# A nanobody against the DUF3293 protein of Idiomarina

An arginine stands out on one helix of the target, a DUF3293 domain-containing protein from Idiomarina. It offers a positive charge beside a mostly nonpolar surface formed by two helices and a short loop. The binder is a 112-residue nanobody that reaches this site with its CDR1, CDR2 and CDR3 loops.

Target sequence: MDKQLMQAYQATNYVIDTQPPVTVRIGQSARALLKSATAIRSLSIITGYNPRSHRVSDAVNAAAHQRLRTAIHAVPGADIMATSVAQDPNQQWPDERGFLVANLSMEALSVLARGFDQHAVVWMPAPEFIAEVVVVDSSIA

Starting nanobody: EVQLVESGGGLVQAGGSLRLSCVASGIVSKDKFMAWYRQPPGNERDWVATIILGMTKYADSVKGRFTVSRDNAKNTLYLQMNSLEPEDTATYYCWDIFKDIWGQGTLVTVSS

Predicted structure:
């Protein structure tokens, strides 16, 4: 992953569609997204948008978004808590819709990310839920 | 390219069993995320079961009666269906979620 792409992830505002909306940034705690739920072991943010970090059409992104929703629902123990929008404050990268997901294991998260050709995900493990960028491998053809 | 072919459907009396197969051909990725769906006559496709990394999940309507499994050496996904009910009548499809590829379907008819 090139350094400019990593810096873009680190600068990104991850706006979570809660009421009111919550913005998550890399390096900050996401505990504000937790209610009294004591069973949450992790939070993650994952997108199906713009695979391999290349812009694709809105229609392709919307279809991938719905396939990703379906895929997450099929993972035992995982729960979609909200939708998300990744916003580049420098407007060098288009908005990317995704999901805030509770209790994905890193293994399951990595499989999903590779399957949707994503270079990285946001990982927020218990107990601090500090948001970090995790680089994942590409899918093997 | 990847192609999916379902087989094993047929007519069975209520209470019976069937085993469906979904054979994948073409280049097989390391990470497989496969699902079974069914489309009852005149209705939309409904999710049945999913397998990812050996983890399985089932729709409530089939839990305890259906089992999904995979034979990686044969690139084959199975759906074992026990205690079949007339409501299980549908065309059954397998889906490769990552490649967004569906099979042609295999018809299961459960008679009373």
């Amino acid at each position: 992953m090139d350094k400019q792409l990593m810096q873009a992830y680190q600068a990104t505002n991850y706006v979570i569609d809660t009421q009111p909306p919550v913005t998550v940034r890399i390096g900050q705690s996401a505990r504000a997204l937790l209610k009294s739920a004591t069973a949450i072991r992790s939070l993650s943010i994952i997108t199906g948008y713009n695979p391999r970090s290349h812009r694709v059409s809105d229609a392709v992104n919307a279809a991938a978004h719905q396939r990703l929703r379906t895929a997450i629902h099929a993972v035992p123990g995982a729960d979609i808590m909200a939708t998300s929008v990744a916003q580049d404050p420098n407007q060098q990268w288009p908005d990317e819709r995704g999901f805030l997901v509770a209790n994905l294991s890193m293994e399951a998260l990595s499989v999903l990310a590779r399957g949707f050709d994503q270079h990285a995900v946001v990982w927020m493990p218990a107990p601090e839920f500090i948001a970090e960028v995790v680089v994942v491998d590409s899918s093997i053809a | 390219e990847v192609q999916l072919v379902e087989s094993g459907g047929g007519l069975v009396q209520a209470g019976g069993s069937l085993r469906l197969s979904c054979v994948a051909s073409g280049i097989v990725s390391k990470d497989k995320f496969m699902a079974w769906y069914r489309q009852p006559p005149g209705n939309e496709r409904d999710w049945v079961a999913t397998i990812i990394l050996g983890m399985t999940k089932y729709a409530d309507s089939v839990k305890g009666r259906f089992t999904v499994s995979r034979d990686n050496a044969k690139n084959t996904l199975y759906l074992q269906m026990n205690s079949l009910e007339p409501e299980d009548t549908a065309t059954y499809y397998c889906w490769d979620i990552f490649k967004d590829i569906w099979g042609q379907g295999t018809l299961v008819t459960v008679s009373s």

All structures and binding changes here come from computational prediction, and none has been measured in the lab. Residues are numbered sequentially along each chain, without an antibody numbering scheme.

That arginine is the target's R67. Its helix also carries T70, A71, H73 and A74, and leads into a loop containing V75 and P76. The other helix contributes E107, A108, V111, L112, R114, G115 and F116.

Each trial mutates the current lead, which at first is the starting nanobody. A mutation is carried forward only if it improves predicted binding.

## CDR1 and CDR3 at the helices

Trial 1. What is the verdict on F33W in CDR1: a help, a hindrance, or neither?

Prediction: A hindrance. The binder's F33 lies between the helices, against the target's A71, A74, V75 and L112. Tryptophan keeps most of these partners and reaches V111, but loses A74. Its larger double ring probably fits this space less comfortably.

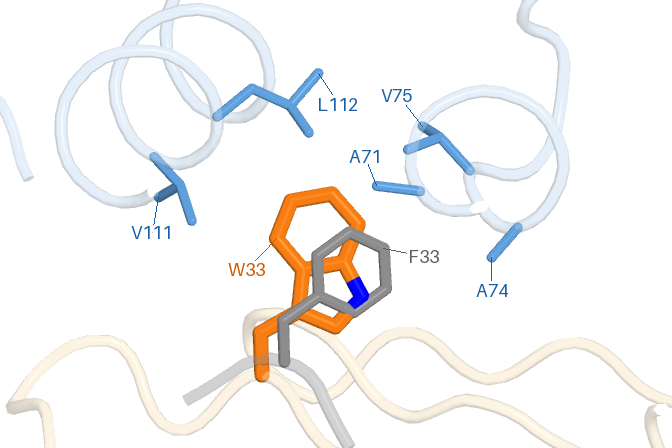
F33W is shown with the old side chain in gray, the new one in orange, and the target's A71, A74, V75, V111 and L112 in blue. These views use one predicted model apiece and draw its polar contacts as dashes; only those that persist from model to model count as bonds in the text.

Trial 2. Does K99L in CDR3 hurt binding?

Prediction: No, binding is essentially unchanged. Neither lysine nor leucine makes a lasting contact with the target here. Trading a charge for a hydrophobic group seems to gain nothing when there is no surface to bury it against, so K99 stays.

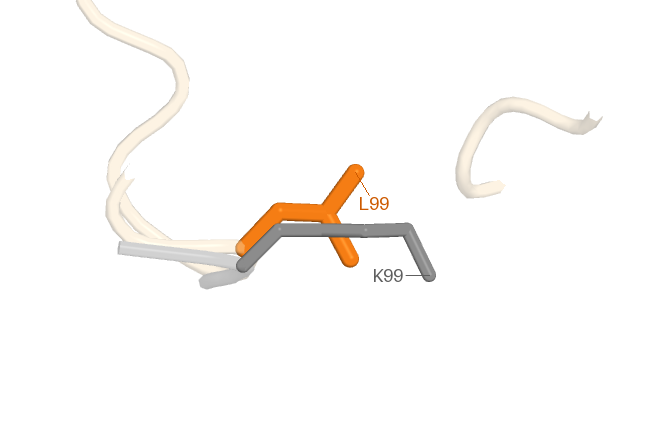
K99L is shown with no target residue near enough to draw.

Trial 3. Compared with the current lead, does D31L in CDR1 improve binding?

Prediction: No, binding declines sharply. The binder's D31 rests against the target's V111 and forms a salt bridge with R114. Leucine is similar in size but cannot pair with an arginine's charge. The variant has no reliably modelled binding position, so its contacts are unknown, and the lost charge is only a plausible cause.

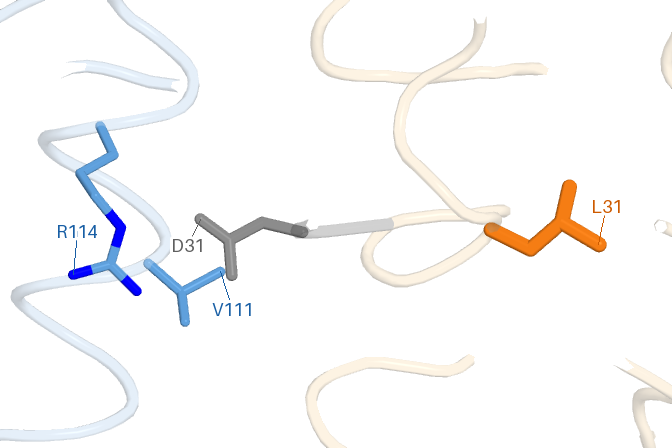
The D31L variant is laid onto the earlier design's pose, beside the target's V111 and R114.

## CDR2 and the stretch from A74 to P76

Trial 4. Is M55D in CDR2 a help, a hindrance, or neither?

Prediction: A hindrance. The binder's M55 leans on the target's P76, and aspartate still touches that proline. The partner is the same, but the chemistry differs. A flexible, nonpolar methionine suits a proline ring, whereas a carboxylate probably gives up some contact with water and finds no charge to compensate.

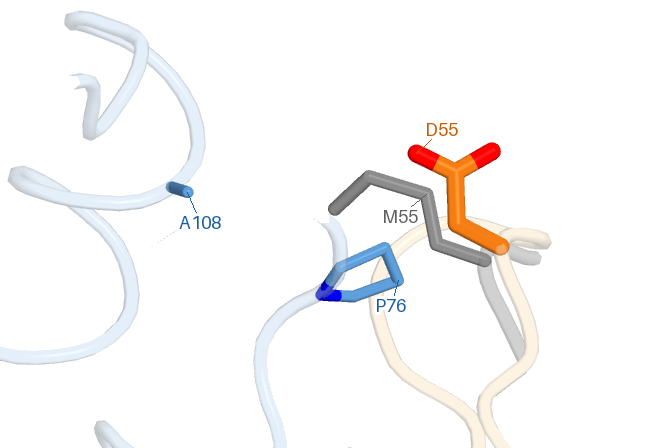
M55D is shown near the target's P76 and A108.

Trial 5. Does T56V in CDR2 weaken binding?

Prediction: No, binding stays about the same. The binder's T56 only grazes the target's P76, and valine has no persistent contact. Replacing a hydroxyl with a methyl group appears to matter little at the fringe of the site, and T56 is retained.

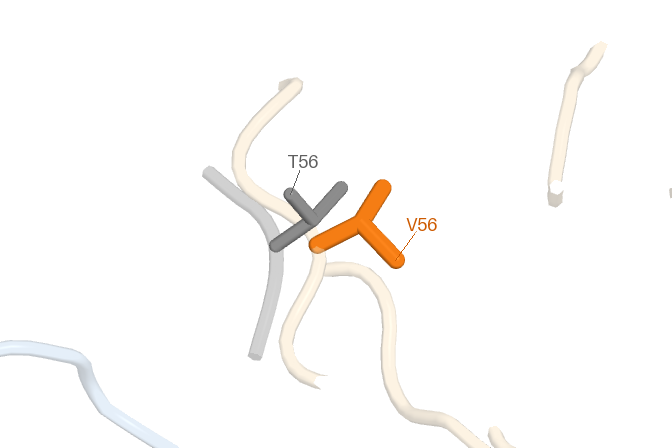
T56V is shown with no target residue close enough to appear.

Trial 6. Does the T50V version, also altered in CDR2, bind better than the current lead?

Prediction: No, binding is on a par. This is the same chemical swap, now at a position that does touch the target. Threonine and valine both sit against the target's A74, which suggests that their shared small, branched shape is enough. The lead keeps T50.

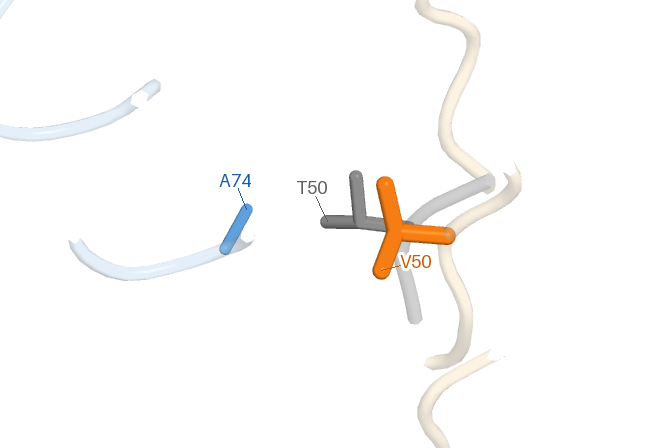
T50V is shown next to the target's A74.

## Around G115, R67 and H73

Trial 7. How does F98W in CDR3 turn out: a help, a hindrance, or neither?

Prediction: A hindrance. The binder's F98 nestles among the target's V111, L112, G115 and F116, where glycine's lack of a side chain leaves room for a ring. Tryptophan touches R114 and G115 instead, giving up the hydrophobic partners. The binder's F33 also shifts, gaining V111 but losing A74 and V75. The bigger ring seems unable to settle in the same place and may disturb the surrounding fit.

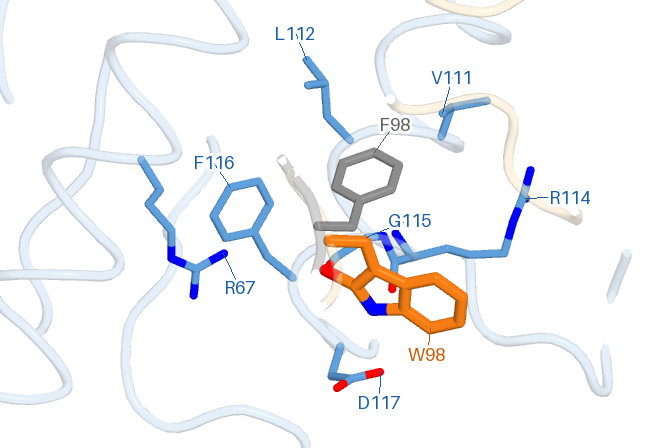
F98W is shown with target residues including V111, L112, R114, G115 and F116.

Trial 8. Does D100W in CDR3 hurt binding?

Prediction: Yes, binding suffers. The binder's D100 forms a salt bridge with the target's R67. Tryptophan can lie against R67 and T70, but it offers no negative charge. Other links to the arginine disappear too: the binder's W95 no longer touches it, and I97 loses its backbone hydrogen bond. The aspartate may therefore hold R67 where the rest of CDR3 can use it.

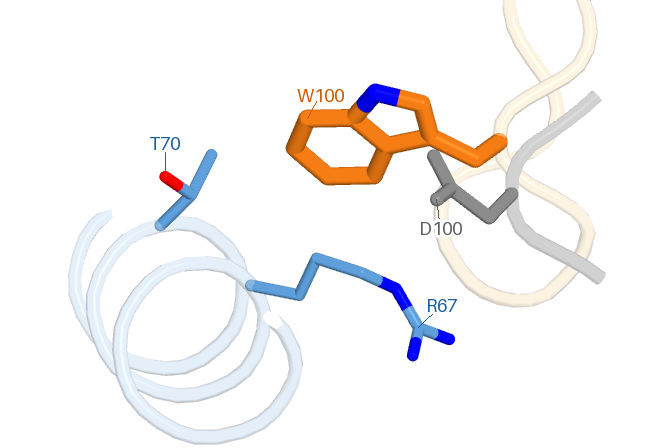
D100W is shown beside the target's R67 and T70.

Trial 9. Against the current lead, is binding improved by K57W in CDR2?

Prediction: No, binding is far weaker. The binder's K57 runs along the target's A74 and P76 and donates a hydrogen bond to the backbone of H73. Lysine suits the end of a helix, where backbone carbonyls are often free to meet its charged tip. A rigid, bulky tryptophan is unlikely to reproduce this arrangement, though the modelled complex is too uncertain to show what it does instead.

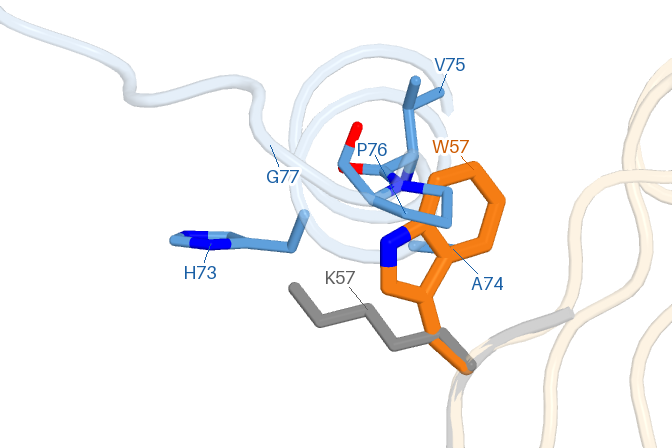
The K57W variant is overlaid on the earlier design's pose, near the target's H73, A74, V75, P76 and G77.

## CDR1 and the surface between the helices

Trial 10. What is the verdict on F33L in CDR1: a help, a hindrance, or neither?

Prediction: A help. Where the binder's F33 touches the target's A71, A74, V75 and L112, leucine keeps steady contact only with A71. Meanwhile, the binder's I52 now reaches V75. Together with the tryptophan result, this suggests that an aromatic ring crowds the space and a smaller hydrophobic group lets its neighbors settle. The F33L variant becomes the current lead.

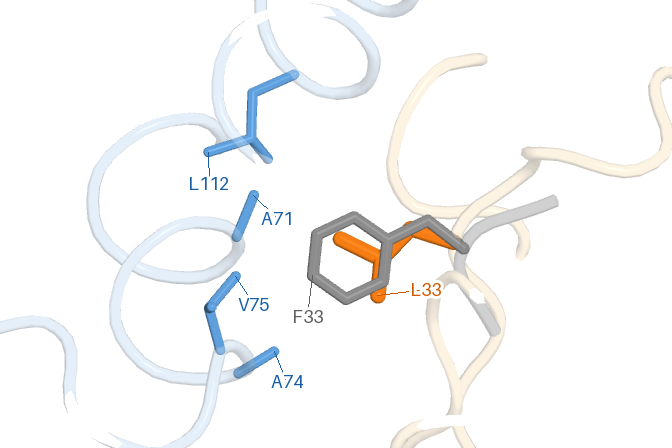
F33L is shown among the target's A71, A74, V75 and L112.

Trial 11. Does F98V in CDR3 harm binding?

Prediction: Yes, and badly. Valine at binder position 98 touches the target's G115 and makes a backbone hydrogen bond to R67, but it loses phenylalanine's contacts with V111, L112 and F116. It is probably too short to fill the hollow. A smaller side chain helps at position 33, but that lesson does not transfer here.

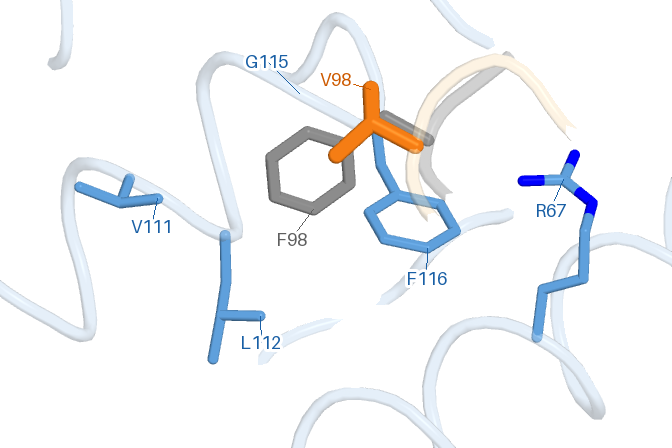
F98V is shown with the target's R67, V111, L112, G115 and F116.

Trial 12. Now that the current lead carries L33, does D31L improve its binding?

Prediction: No, binding again falls steeply. In this lead's model, the binder's D31 has no stable contact with the target, while leucine touches V111, so the contacts do not explain the drop. Aspartate may still be attracted to the target's R114 without a fixed salt bridge, or it may help shape CDR1.

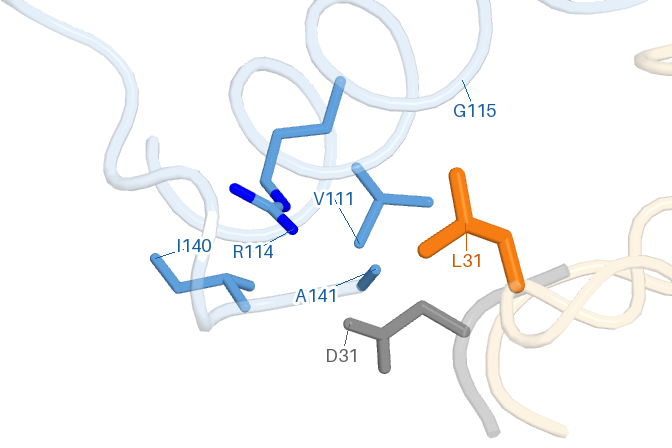
D31L is shown with the target's V111, R114, G115, I140 and A141.

Trial 13. Is M34Q in CDR1 a help, a hindrance, or neither?

Prediction: A help. Neither the binder's methionine nor the more polar glutamine touches the target consistently, so no direct contact accounts for the gain. An effect on how the neighboring L33 and its loop are held is possible. M34Q joins F33L in the current lead.

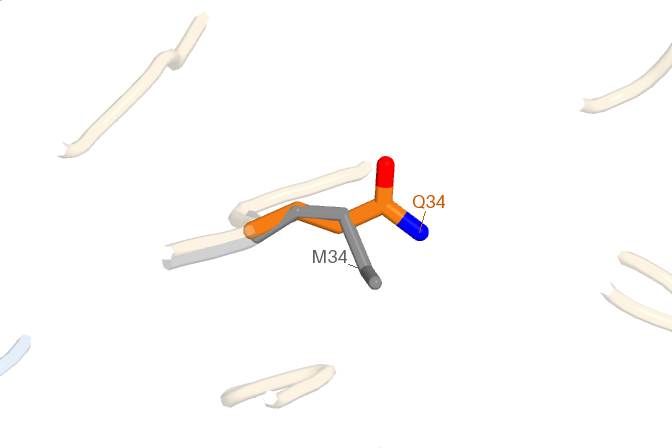
M34Q is shown with no target residue within drawing range.

Trial 14. Does K32P in CDR1 hurt binding?

Prediction: No, it helps. Binder position 32 makes no steady contact with the target as either lysine or proline, so the explanation is again uncertain. Proline restricts the backbone and might hold CDR1 in a useful shape between D31 and L33, although removing the positive charge could also matter. The current lead now carries K32P, F33L and M34Q.

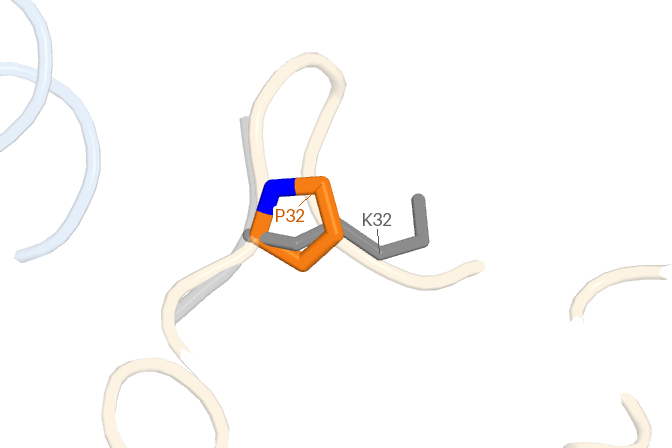
K32P is shown without any target residue near enough to include.

## The nonpolar faces around V111 and A71

Trial 15. Compared with the current lead, does F98L in CDR3 improve binding?

Prediction: No, binding declines. In this lead, the binder's F98 makes a backbone hydrogen bond to the target's R67 as well as filling its hollow. Leucine preserves that bond and the contact with V111, but loses L112, G115 and F116. The binder's W95 also slips off R67. With tryptophan, valine and leucine all falling short, the site appears to favor the size and flat shape of a phenyl ring.

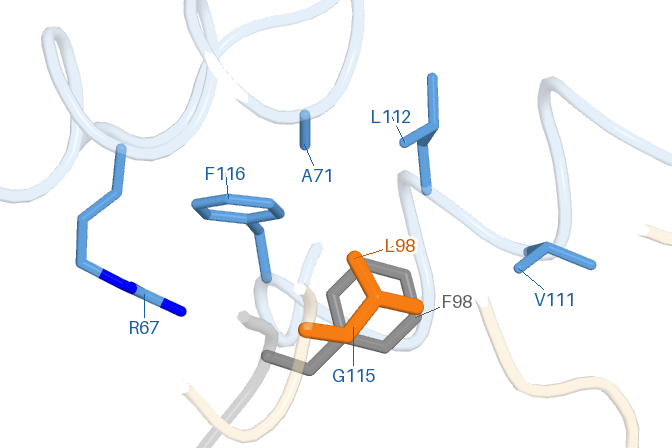
F98L is shown with the target's R67, A71, V111, L112, G115 and F116.

Trial 16. What about L53N in CDR2: a help, a hindrance, or neither?

Prediction: A hindrance. The binder's L53 covers the target's E107, A108 and V111. Asparagine exchanges this packing for a hydrogen bond to E107. Water can already satisfy an exposed glutamate, so the new bond probably repays less than the lost nonpolar contact was worth.

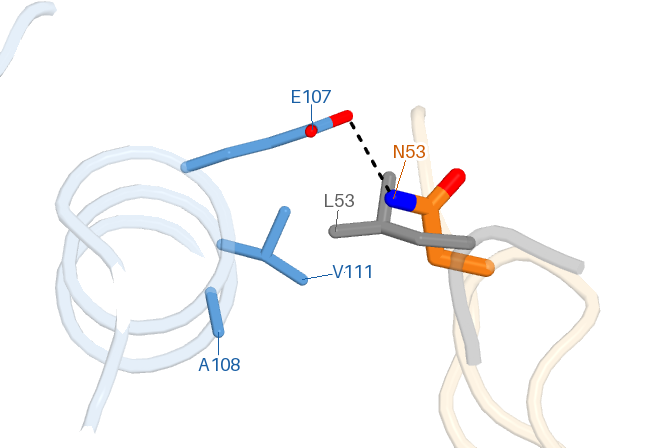
L53N is shown against the target's E107, A108 and V111.

Trial 17. Does L33A in CDR1 weaken binding?

Prediction: Yes, binding weakens. In the current lead, the binder's L33 touches the target's A71 and A74, and alanine holds on to neither. CDR2 adjusts: the binder's I52 moves from V75 to L112, M55 gains V75, and K57 leans against H73. These shifts apparently cannot make up for the missing side chain, so shrinking position 33 helps only up to a point.

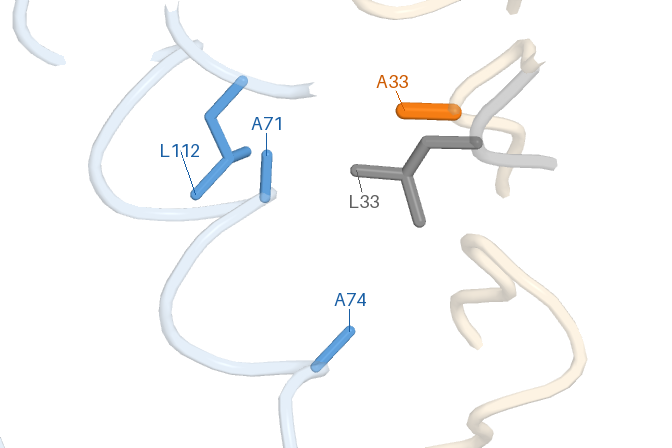
L33A is shown near the target's A71, A74 and L112.

Trial 18. Does the L33I version bind better than the current lead?

Prediction: No, it binds less well. Isoleucine at binder position 33 keeps the target's A71 but loses A74. It has the same volume as leucine but branches closer to the backbone, which suggests that shape matters here as well as size. L33 stays.

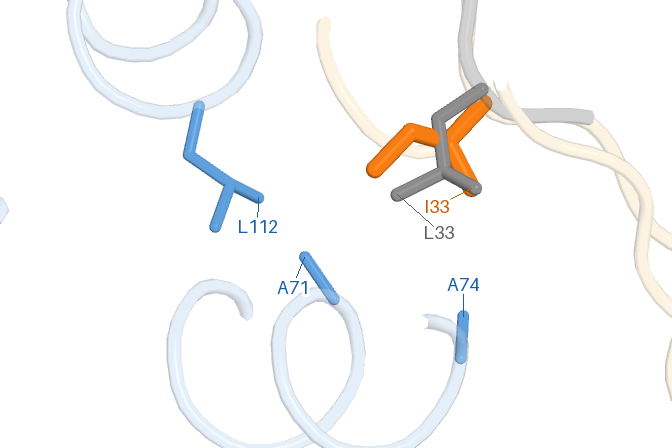
L33I is shown beside the target's A71, A74 and L112.

## What this target wants from a binder

The best design overall carries K32P, F33L and M34Q, all in CDR1. Its predicted binding is far better than that of the starting nanobody. The interface is modelled with confidence and includes the salt bridge from the binder's D31 to the target's R114.

Final nanobody: EVQLVESGGGLVQAGGSLRLSCVASGIVSKDPLQAWYRQPPGNERDWVATIILGMTKYADSVKGRFTVSRDNAKNTLYLQMNSLEPEDTATYYCWDIFKDIWGQGTLVTVSS

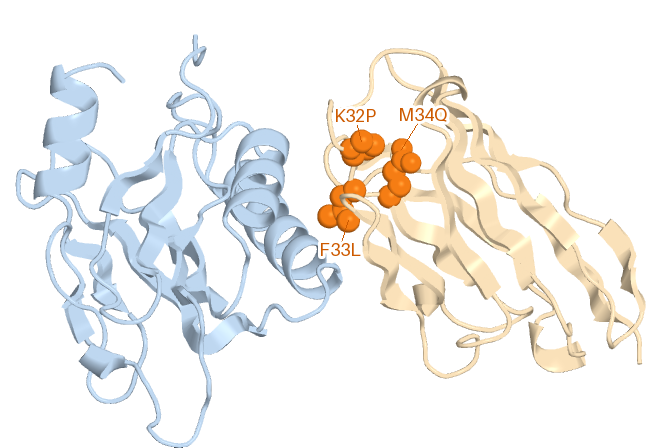
The whole final complex is shown with the target in pale blue, the binder in pale orange, and the side chains that differ from the start as orange spheres.

The predictions favor a closely fitted hydrophobic center. Binder position 98 does best with phenylalanine against the target's V111, L112, G115 and F116. Position 33 does best with leucine over A71 and A74. The binder's L53 and M55 appear to suit the surfaces at V111 and P76 better than the polar replacements tried. I52, W95 and I97 also contribute contacts, though none is tested by mutation.

Around this center, the predictions favor aspartates at binder positions 31 and 100, facing the target's R114 and R67, and lysine at 57 to reach the backbone of H73. They also favor proline at 32 and glutamine at 34, which seem to act indirectly. The nonpolar swaps at 50, 56 and 99 make little predicted difference.

The changes to avoid, by these predictions, are replacing D31, K57 or D100 with hydrophobic residues, putting polar groups on the nonpolar patches, and using side chains too large, too small or differently branched at 33 and 98.